The target is subunit IIA of a PTS lactose/cellobiose transporter from Anaerococcus: MNNLEEICMQLITFAGSAKSSYIEAMTQARYGELDRARDLISKGKDAYSKCHEIHQQMFTENFNLDESMKTILLVHAEDQMMASETICILAEEIIKSYERIINLENKGES

The starting design is a 66-residue minibinder: MKTIEVDIYLPKVNGEPPPPEEIHKRAMRALRKARREAKPGEELVIIRVHYPNGTVNTYYIPVKKQ

Predicted structure:
């Protein structure tokens, strides 16, 4: 059974790994590597799904939130999860945008 | 307030960063080491994990367990 601190560090780690994958996906899409970008989105979502599983376990009640530093750590873990989810949404839109740009570039070649 | 700052630079493993489980273990080892070596007045551990693509993931952990 992991204590609250270790659980929050796990959340921050998995959310951070997801975020890194989403950011790399946007870079790959910028260079025209759309299949690689989509693979990186999928890998980020896998990491985030494990983050979500760990997060749900926090609500099984074996922690105490009356200490201010535990609250700050939990808030940071929550803000990293929300940031990762937001970046995923934006990364998917960026990939769609690059796909349209690439298609327009291909139409211009003749 | 004084801080202990730890920077972890992740390698590429087959062209990718290590899996999150390994990254977590590295962060935990760094935290335990920082706590063992903490000097009087050092109250916060800042761990920065640097991914190969330049992103940084940061932890803010009190030296004293809460």
């Amino acid at each position: 059974m992991n204590n609250l601190e270790e659980i929050c560090m796990q959340l921050i780690t998995f959310a951070g790994s997801a975020k890194s994958s989403y950011i790399e996906a946007m870079t790959q899409a910028r260079y025209g590597e759309l299949d690689r970008a989509r693979d990186l989105i999928s890998k980020g979502k896998d990491a985030y799904s494990k983050c979500h599983e760990i997060h749900q376990q926090m609500f099984t009640e074996n922690f105490n939130l009356d200490e201010s530093m535990k609250t700050i750590l939990l808030v940071h873990a929550e803000d990293q999860m929300m940031a990762s989810e937001t970046i995923c949404i934006l990364a998917e839109e960026i990939i769609k945008s690059y796909e349209r740009i690439i298609n327009l570039e291909n139409k211009g070649e003749s | 307030m004084k801080t202990i700052e730890v920077d972890i630079y992740l390698p590429k493993v087959n062209g990718e960063p290590p899996p999150p489980e390994e990254i977590h273990k590295r962060a935990m080892r760094a935290l335990r080491k920082a706590r063992r070596e903490a000097k009087p007045g050092e109250e916060l551990v800042i761990i920065r994990v640097h991914y190969p693509n330049g992103t940084v993931n940061t932890y803010y952990i009190p030296v004293k367990k809460q």

The site is mostly helical. The binder's first helix lies along target Met9, Gln10, Thr13 and Phe14, while its third strand runs past target Ile12, Leu73 and His76. Charged patches flank this surface: target Glu5 and Glu6 are acidic, and target Arg36 and Lys43 are basic.

All structures and binding outcomes here are computed, with nothing measured in the laboratory. Each variant adds mutations to the incumbent, the best binder so far.

## Variant 1: positions 24 and 35

The p.His24Leu + p.Arg35Leu variant shows essentially unchanged predicted binding. Binder Leu24 covers target Met9, Gln10 and Thr13 just as histidine does. Binder Leu35 gives up the salt bridge to target Glu5, and binder Ile61 also loses touch with that glutamate. The mutations may both be neutral, or they may cancel. The starting design remains the incumbent.

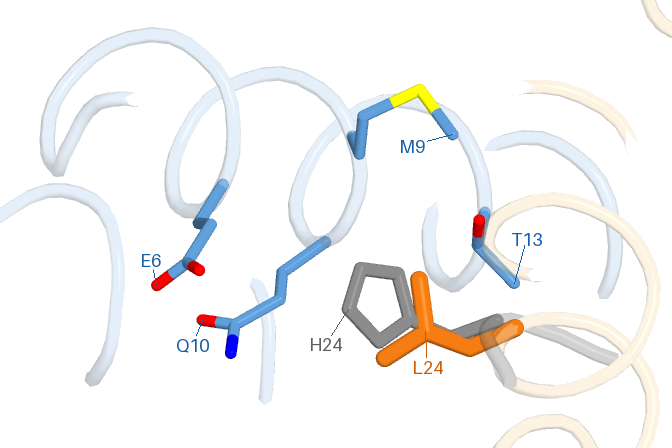
The p.His24Leu mutation, with the old side chain gray, the new one orange, and target Glu6, Met9, Gln10 and Thr13 blue. Here and below, any dashes link polar atoms that lie close in one sampled model; the text follows the consensus of the predictions, so the two can differ.

## Variant 2: positions 23 and 55

For p.Ile23Tyr + p.Thr55Ile, the prediction is weaker binding than the incumbent's. Binder Tyr23 still rests on target Thr13 and adds a hydrogen bond to its backbone. Binder Ile55 settles against target Ile23, which threonine only grazes. However, binder Tyr51 loses a hydrogen bond to target Ser17, and binder Met28 leaves target Glu6. Local gains can come with losses elsewhere, and the pair is dropped.

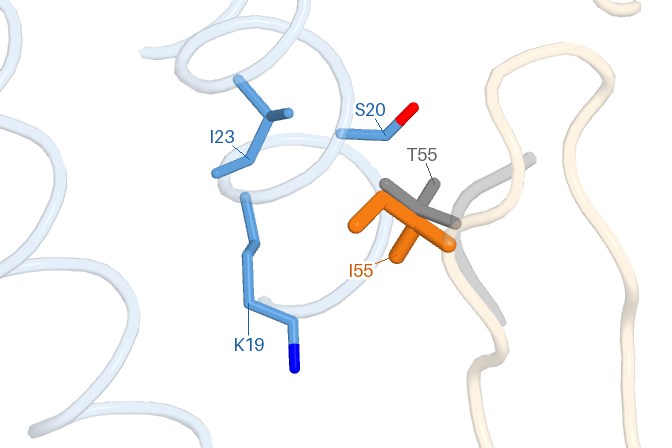
The p.Thr55Ile mutation beside target Lys19, Ser20 and Ile23.

## Variant 3: positions 23 and 57

Variant p.Ile23Tyr + p.Asn57Val is predicted to preserve affinity, so the incumbent stays. Binder Tyr23 behaves as before, and the bond from binder Tyr51 to target Ser17 is again lost. Binder Val57 trades a hydrogen bond to the target Ile12 backbone for nonpolar contact with target Ile12 and Gly16. Alongside tyrosine, this seems better tolerated than p.Thr55Ile.

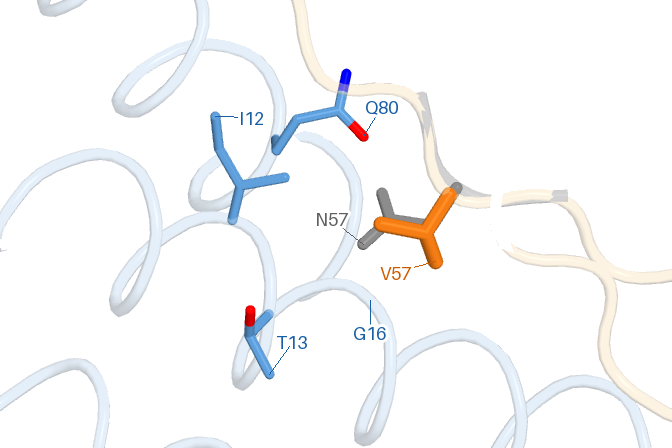
The p.Asn57Val mutation beside target Ile12, Thr13, Gly16 and Gln80.

## Variant 4: positions 28 and 61

Carrying p.Met28Arg + p.Ile61Val, the modelled complex appears more stable than the incumbent's. Binder Arg28 gives up methionine's contact with target Met9 but forms a salt bridge with target Glu6, which also gains a hydrogen bond from binder His24. The smaller binder Val61 keeps target Glu5 and Met9 while releasing Leu73. Charge pairing is a plausible reason for the gain, though neither mutation is tested alone. Both are carried forward.

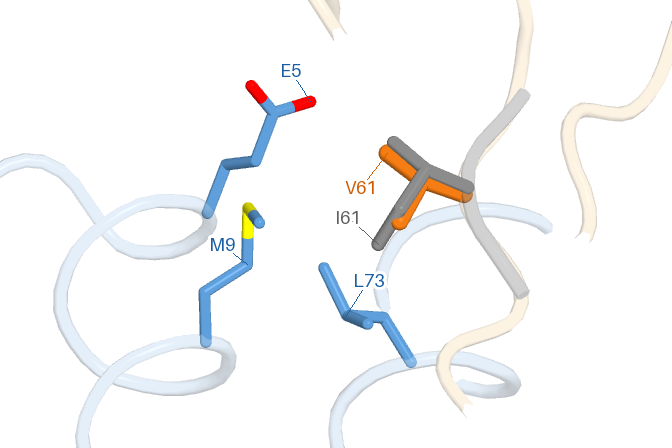
The p.Ile61Val mutation beside target Glu5, Met9 and Leu73.

## Variant 5: positions 28 and 65

The p.Arg28His + p.Lys65Met variant shows reduced predicted binding and is set aside. Binder His28, shorter and mostly uncharged, touches target Met1 instead of pairing with target Glu6. Binder Met65 loses lysine's faint contact with target Glu5. Both mutations remove positive charge near the acidic patch, which may account for the decline.

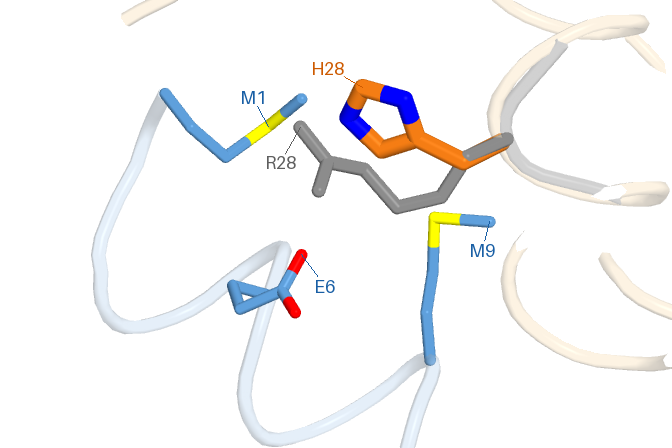
The p.Arg28His mutation beside target Met1, Glu6 and Met9.

## Variant 6: positions 53 and 61

For p.Asn53Ser + p.Val61Phe, computed binding is greatly weakened, and neither is kept. Binder Ser53 retains a hydrogen bond to target Ser20 but loses the one to its backbone. Binder Phe61 reaches target Leu73, while binder Arg28 shifts its packing from target Glu6 to Met1. The lost bond or crowding by the ring could be responsible.

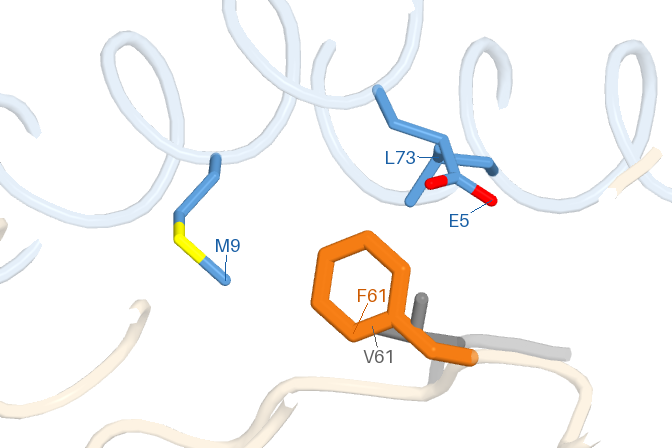
The p.Val61Phe mutation beside target Glu5, Met9 and Leu73.

## Variant 7: positions 23 and 27

Variant p.Ile23Val + p.Ala27Glu is predicted to lower affinity sharply and is discarded. Binder Val23 keeps its contact with target Thr13. Where alanine only brushes target Met9, binder Glu27 presses against target Thr13 and hydrogen-bonds to it. Binder Tyr59 loses its packing on that threonine, and binder Tyr51 loses a bond to target Ser17. A large, charged newcomer may be disturbing its neighbours.

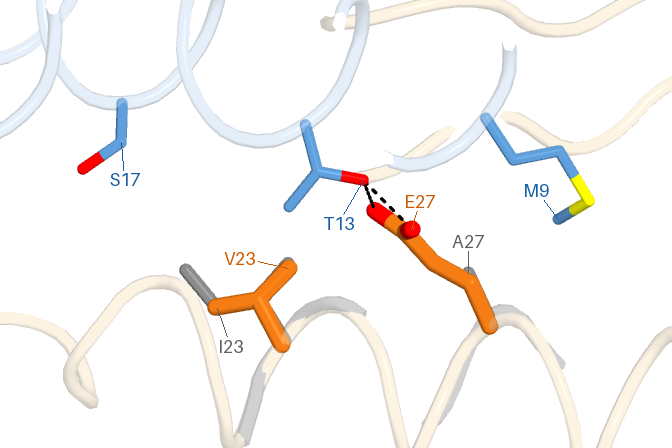
The p.Ile23Val + p.Ala27Glu mutations beside target Met9, Thr13 and Ser17.

## Variant 8: positions 16 and 53

Carrying p.Glu16Tyr + p.Asn53Tyr, the modelled complex appears less stable, so the incumbent stands. Binder Tyr16 replaces salt bridges to target Arg36 and Lys43 with packing and with hydrogen bonds to target Arg36 and Asp39. Binder Tyr53 abandons the bonds to target Ser20 to lie against target Glu24 and Leu40. The added aromatic surface apparently cannot repay the lost polar pairings.

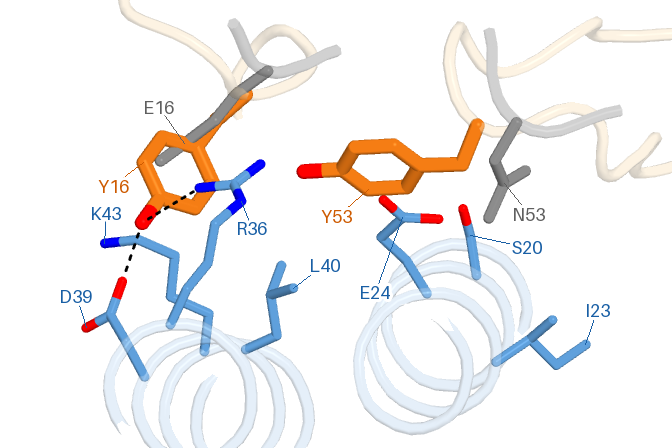
The p.Glu16Tyr + p.Asn53Tyr mutations beside target Ser20, Glu24, Arg36, Asp39, Leu40 and Lys43.

## Variant 9: positions 31 and 35

The p.Leu31Ala + p.Arg35Lys variant shows improved predicted binding and becomes the incumbent. Binder Ala31 only skims target Met9, against which leucine packs, and binder Lys35 preserves the salt bridge to target Glu5. Binder Pro62 gains contact with target Glu5 and Leu73. Less bulk on the helix may let the strand settle closer, although the credit belongs to the pair.

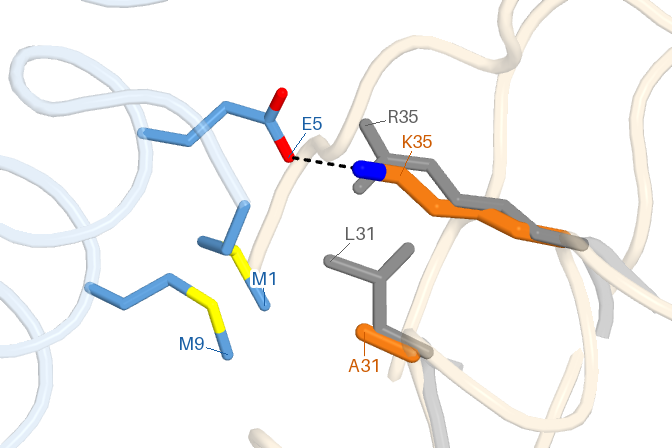
The p.Leu31Ala + p.Arg35Lys mutations beside target Met1, Glu5 and Met9.

## Variant 10: positions 27 and 43

For p.Ala27Gln + p.Glu43Tyr, the prediction is far weaker binding, and both are dropped. In the incumbent, binder Ala27 and Glu43 lightly touch target Met9 and Met69, respectively. The variant cannot be placed reliably on the target, so its contacts offer no explanation. Still, a larger residue at binder position 27 again accompanies a steep decline.

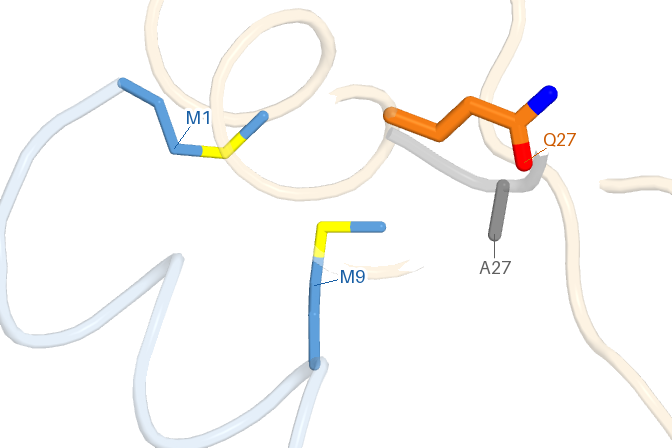
The p.Ala27Gln mutation, overlaid on the earlier design's pose, beside target Met1 and Met9.

## Variant 11: positions 16 and 24

Variant p.Glu16Asp + p.His24Leu is predicted to enhance affinity and takes over as incumbent. Binder Asp16 keeps the salt bridges to target Arg36 and Lys43. Binder Leu24 covers target Met9, Gln10 and Thr13 but lacks histidine's hydrogen bond to target Glu6, and binder Glu21 leaves target Phe14.

The contacts do not explain the gain, though a less flexible acid or a more hydrophobic helix face might. Note that p.His24Leu brings no net benefit in variant 1, with a different partner and background.

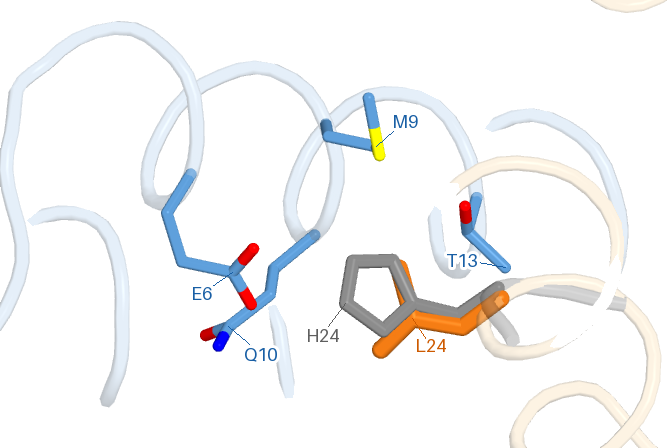
The p.His24Leu mutation beside target Glu6, Met9, Gln10 and Thr13.

## Variant 12: positions 16 and 23

Carrying p.Asp16Leu + p.Ile23Gly, the modelled complex appears far less stable, and the pair is rejected. No trustworthy arrangement emerges, so any reason is inferred from chemistry. Leucine cannot form aspartate's salt bridges with target Arg36 and Lys43, while glycine removes the side chain resting on target Thr13 and may loosen the binder's helix.

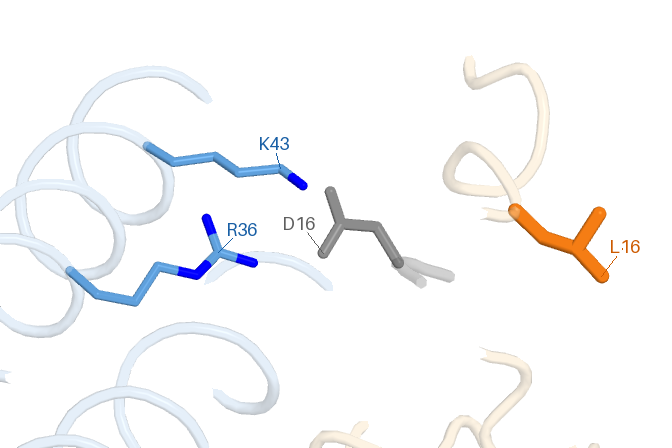
The p.Asp16Leu mutation, overlaid on the earlier design's pose, beside target Arg36 and Lys43.

## Variant 13: positions 28 and 59

The p.Arg28Tyr + p.Tyr59Lys variant shows greatly reduced predicted binding and is not retained. Binder Tyr28 exchanges the salt bridge to target Glu6 for contact with target Met9 and a hydrogen bond to target Gln10. Binder Lys59 keeps tyrosine's partners, target Met9, Ile12 and Thr13, but brings a charge to a largely nonpolar patch. Either change could be costly, since matching contacts need not mean matching chemistry.

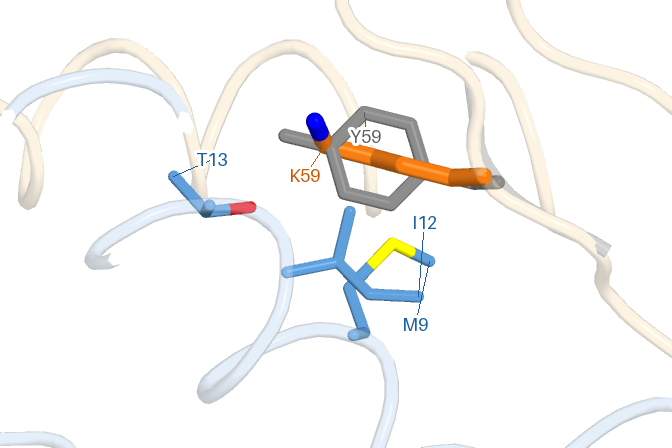
The p.Tyr59Lys mutation beside target Met9, Ile12 and Thr13.

## Variant 14: positions 16 and 48

For p.Asp16Glu + p.Arg48Leu, computed binding is weakened, leaving the incumbent in place. Binder Glu16 bridges to target Arg36 and Lys43 as aspartate does, and binder position 48 has no lasting target contact with either side chain. The contacts leave this result unexplained, although an effect on the binder's own fold or charge is possible.

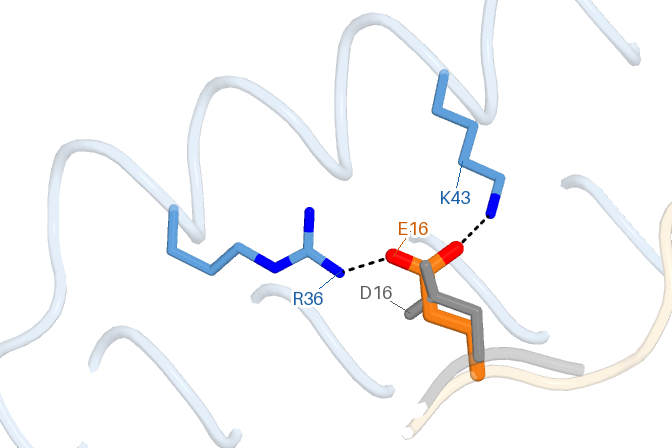
The p.Asp16Glu mutation beside target Arg36 and Lys43.

## Variant 15: positions 16 and 31

Variant p.Asp16Gly + p.Ala31Ser is predicted to lower affinity severely and is discarded. Its placement on the target is uncertain. Glycine removes the acid that pairs with target Arg36 and Lys43, and serine adds polarity near target Met9. Every variant lacking an acid at binder position 16 has fared worse, though always with a second mutation present.

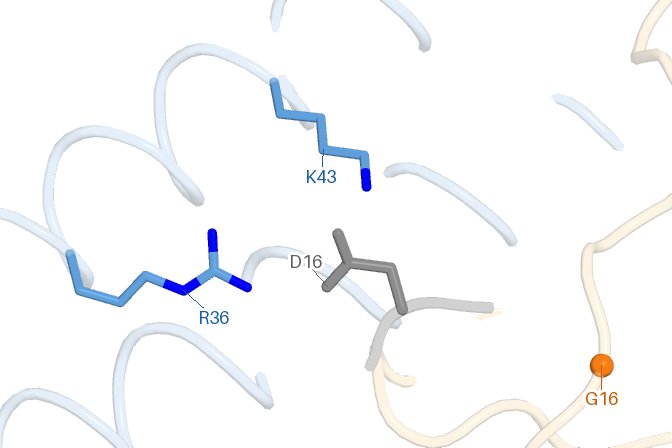
The p.Asp16Gly mutation, overlaid on the earlier design's pose, beside target Arg36 and Lys43.

## Variant 16: positions 27 and 31

Carrying p.Ala27Val + p.Ala31Leu, the modelled complex appears much less stable, so both alanines stay. Binder Val27 still only grazes target Met9, while binder Leu31 regains contact with it. Farther away, binder Tyr51 and Asn53 lose hydrogen bonds to target Ser17 and Ser20, and binder Tyr60 leaves target Ile72. Extra bulk on the helix may tilt the binder away from these partners.

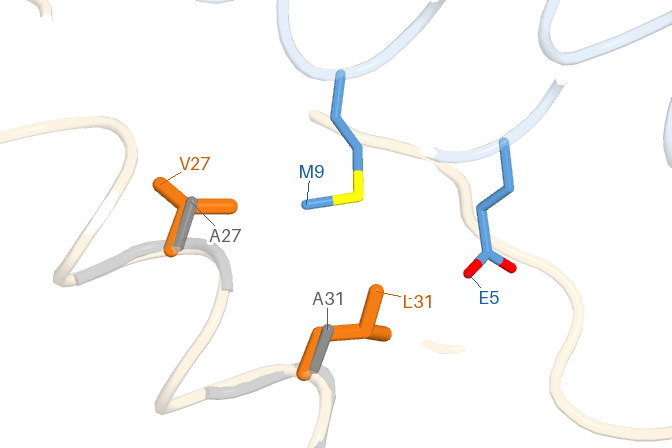
The p.Ala27Val + p.Ala31Leu mutations beside target Glu5 and Met9.

## Variant 17: positions 16 and 33

The p.Asp16Glu + p.Lys33Arg variant shows about the same predicted binding, and the incumbent is retained. Binder Glu16 maintains the salt bridges to target Arg36 and Lys43, while binder position 33 stays out of steady contact. Either acid therefore seems acceptable, which points tentatively to p.Arg48Leu as the liability in variant 14.

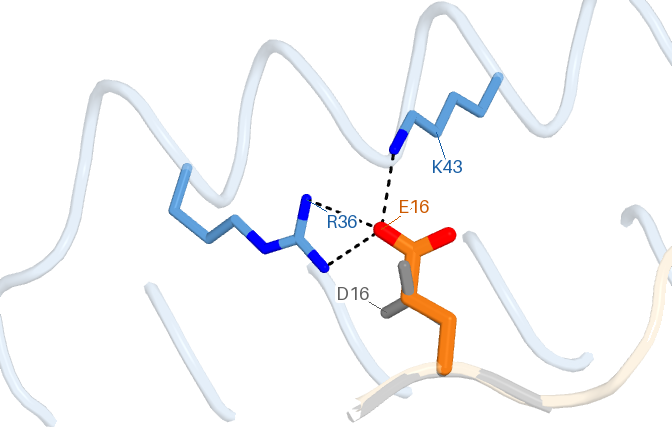
The p.Asp16Glu mutation beside target Arg36 and Lys43.

## The resulting design and its lessons

The best design overall is variant 11: MKTIEVDIYLPKVNGDPPPPEEILKRARRAARKAKREAKPGEELVIIRVHYPNGTVNTYYVPVKKQ

It carries p.Glu16Asp + p.His24Leu + p.Met28Arg + p.Leu31Ala + p.Arg35Lys + p.Ile61Val. Its interface is modelled with confidence, and its predicted binding is far better than the starting design's.

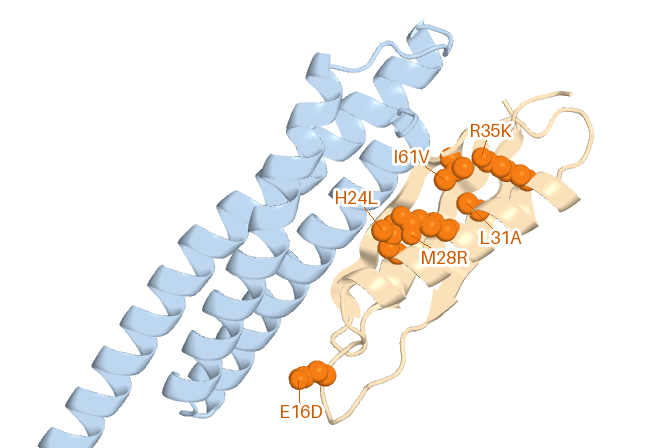
The final complex, with the target pale blue, the binder pale orange, and side chains that differ from the start as orange spheres.

The predictions favor a largely nonpolar centre flanked by complementary charges. Binder Pro20, Ile23, Leu24, Tyr59 and Val61 cover the target helix around Met9, Thr13 and Phe14. Binder Thr58 makes a backbone hydrogen bond to target His76, and binder Tyr60 and Pro62 extend the packing to target Met69, Ile72 and Leu73. At the flanks, the preferred binder has an acid at position 16 for target Arg36 and Lys43, arginine at 28 for target Glu6, and lysine at 35 for target Glu5, though the case for that last charge is weaker. Binder Tyr51 and Asn53 supply hydrogen bonds to target Ser17 and Ser20.

The predictions also favor small side chains near target Met9: alanine at binder positions 27 and 31, and valine at 61. Because the mutations come in pairs, each preference is an inference. The changes to avoid appear to be adding bulk at those positions, removing the charge at 16 or 28, placing a charge at 59, and giving up the hydrogen bonds at 53.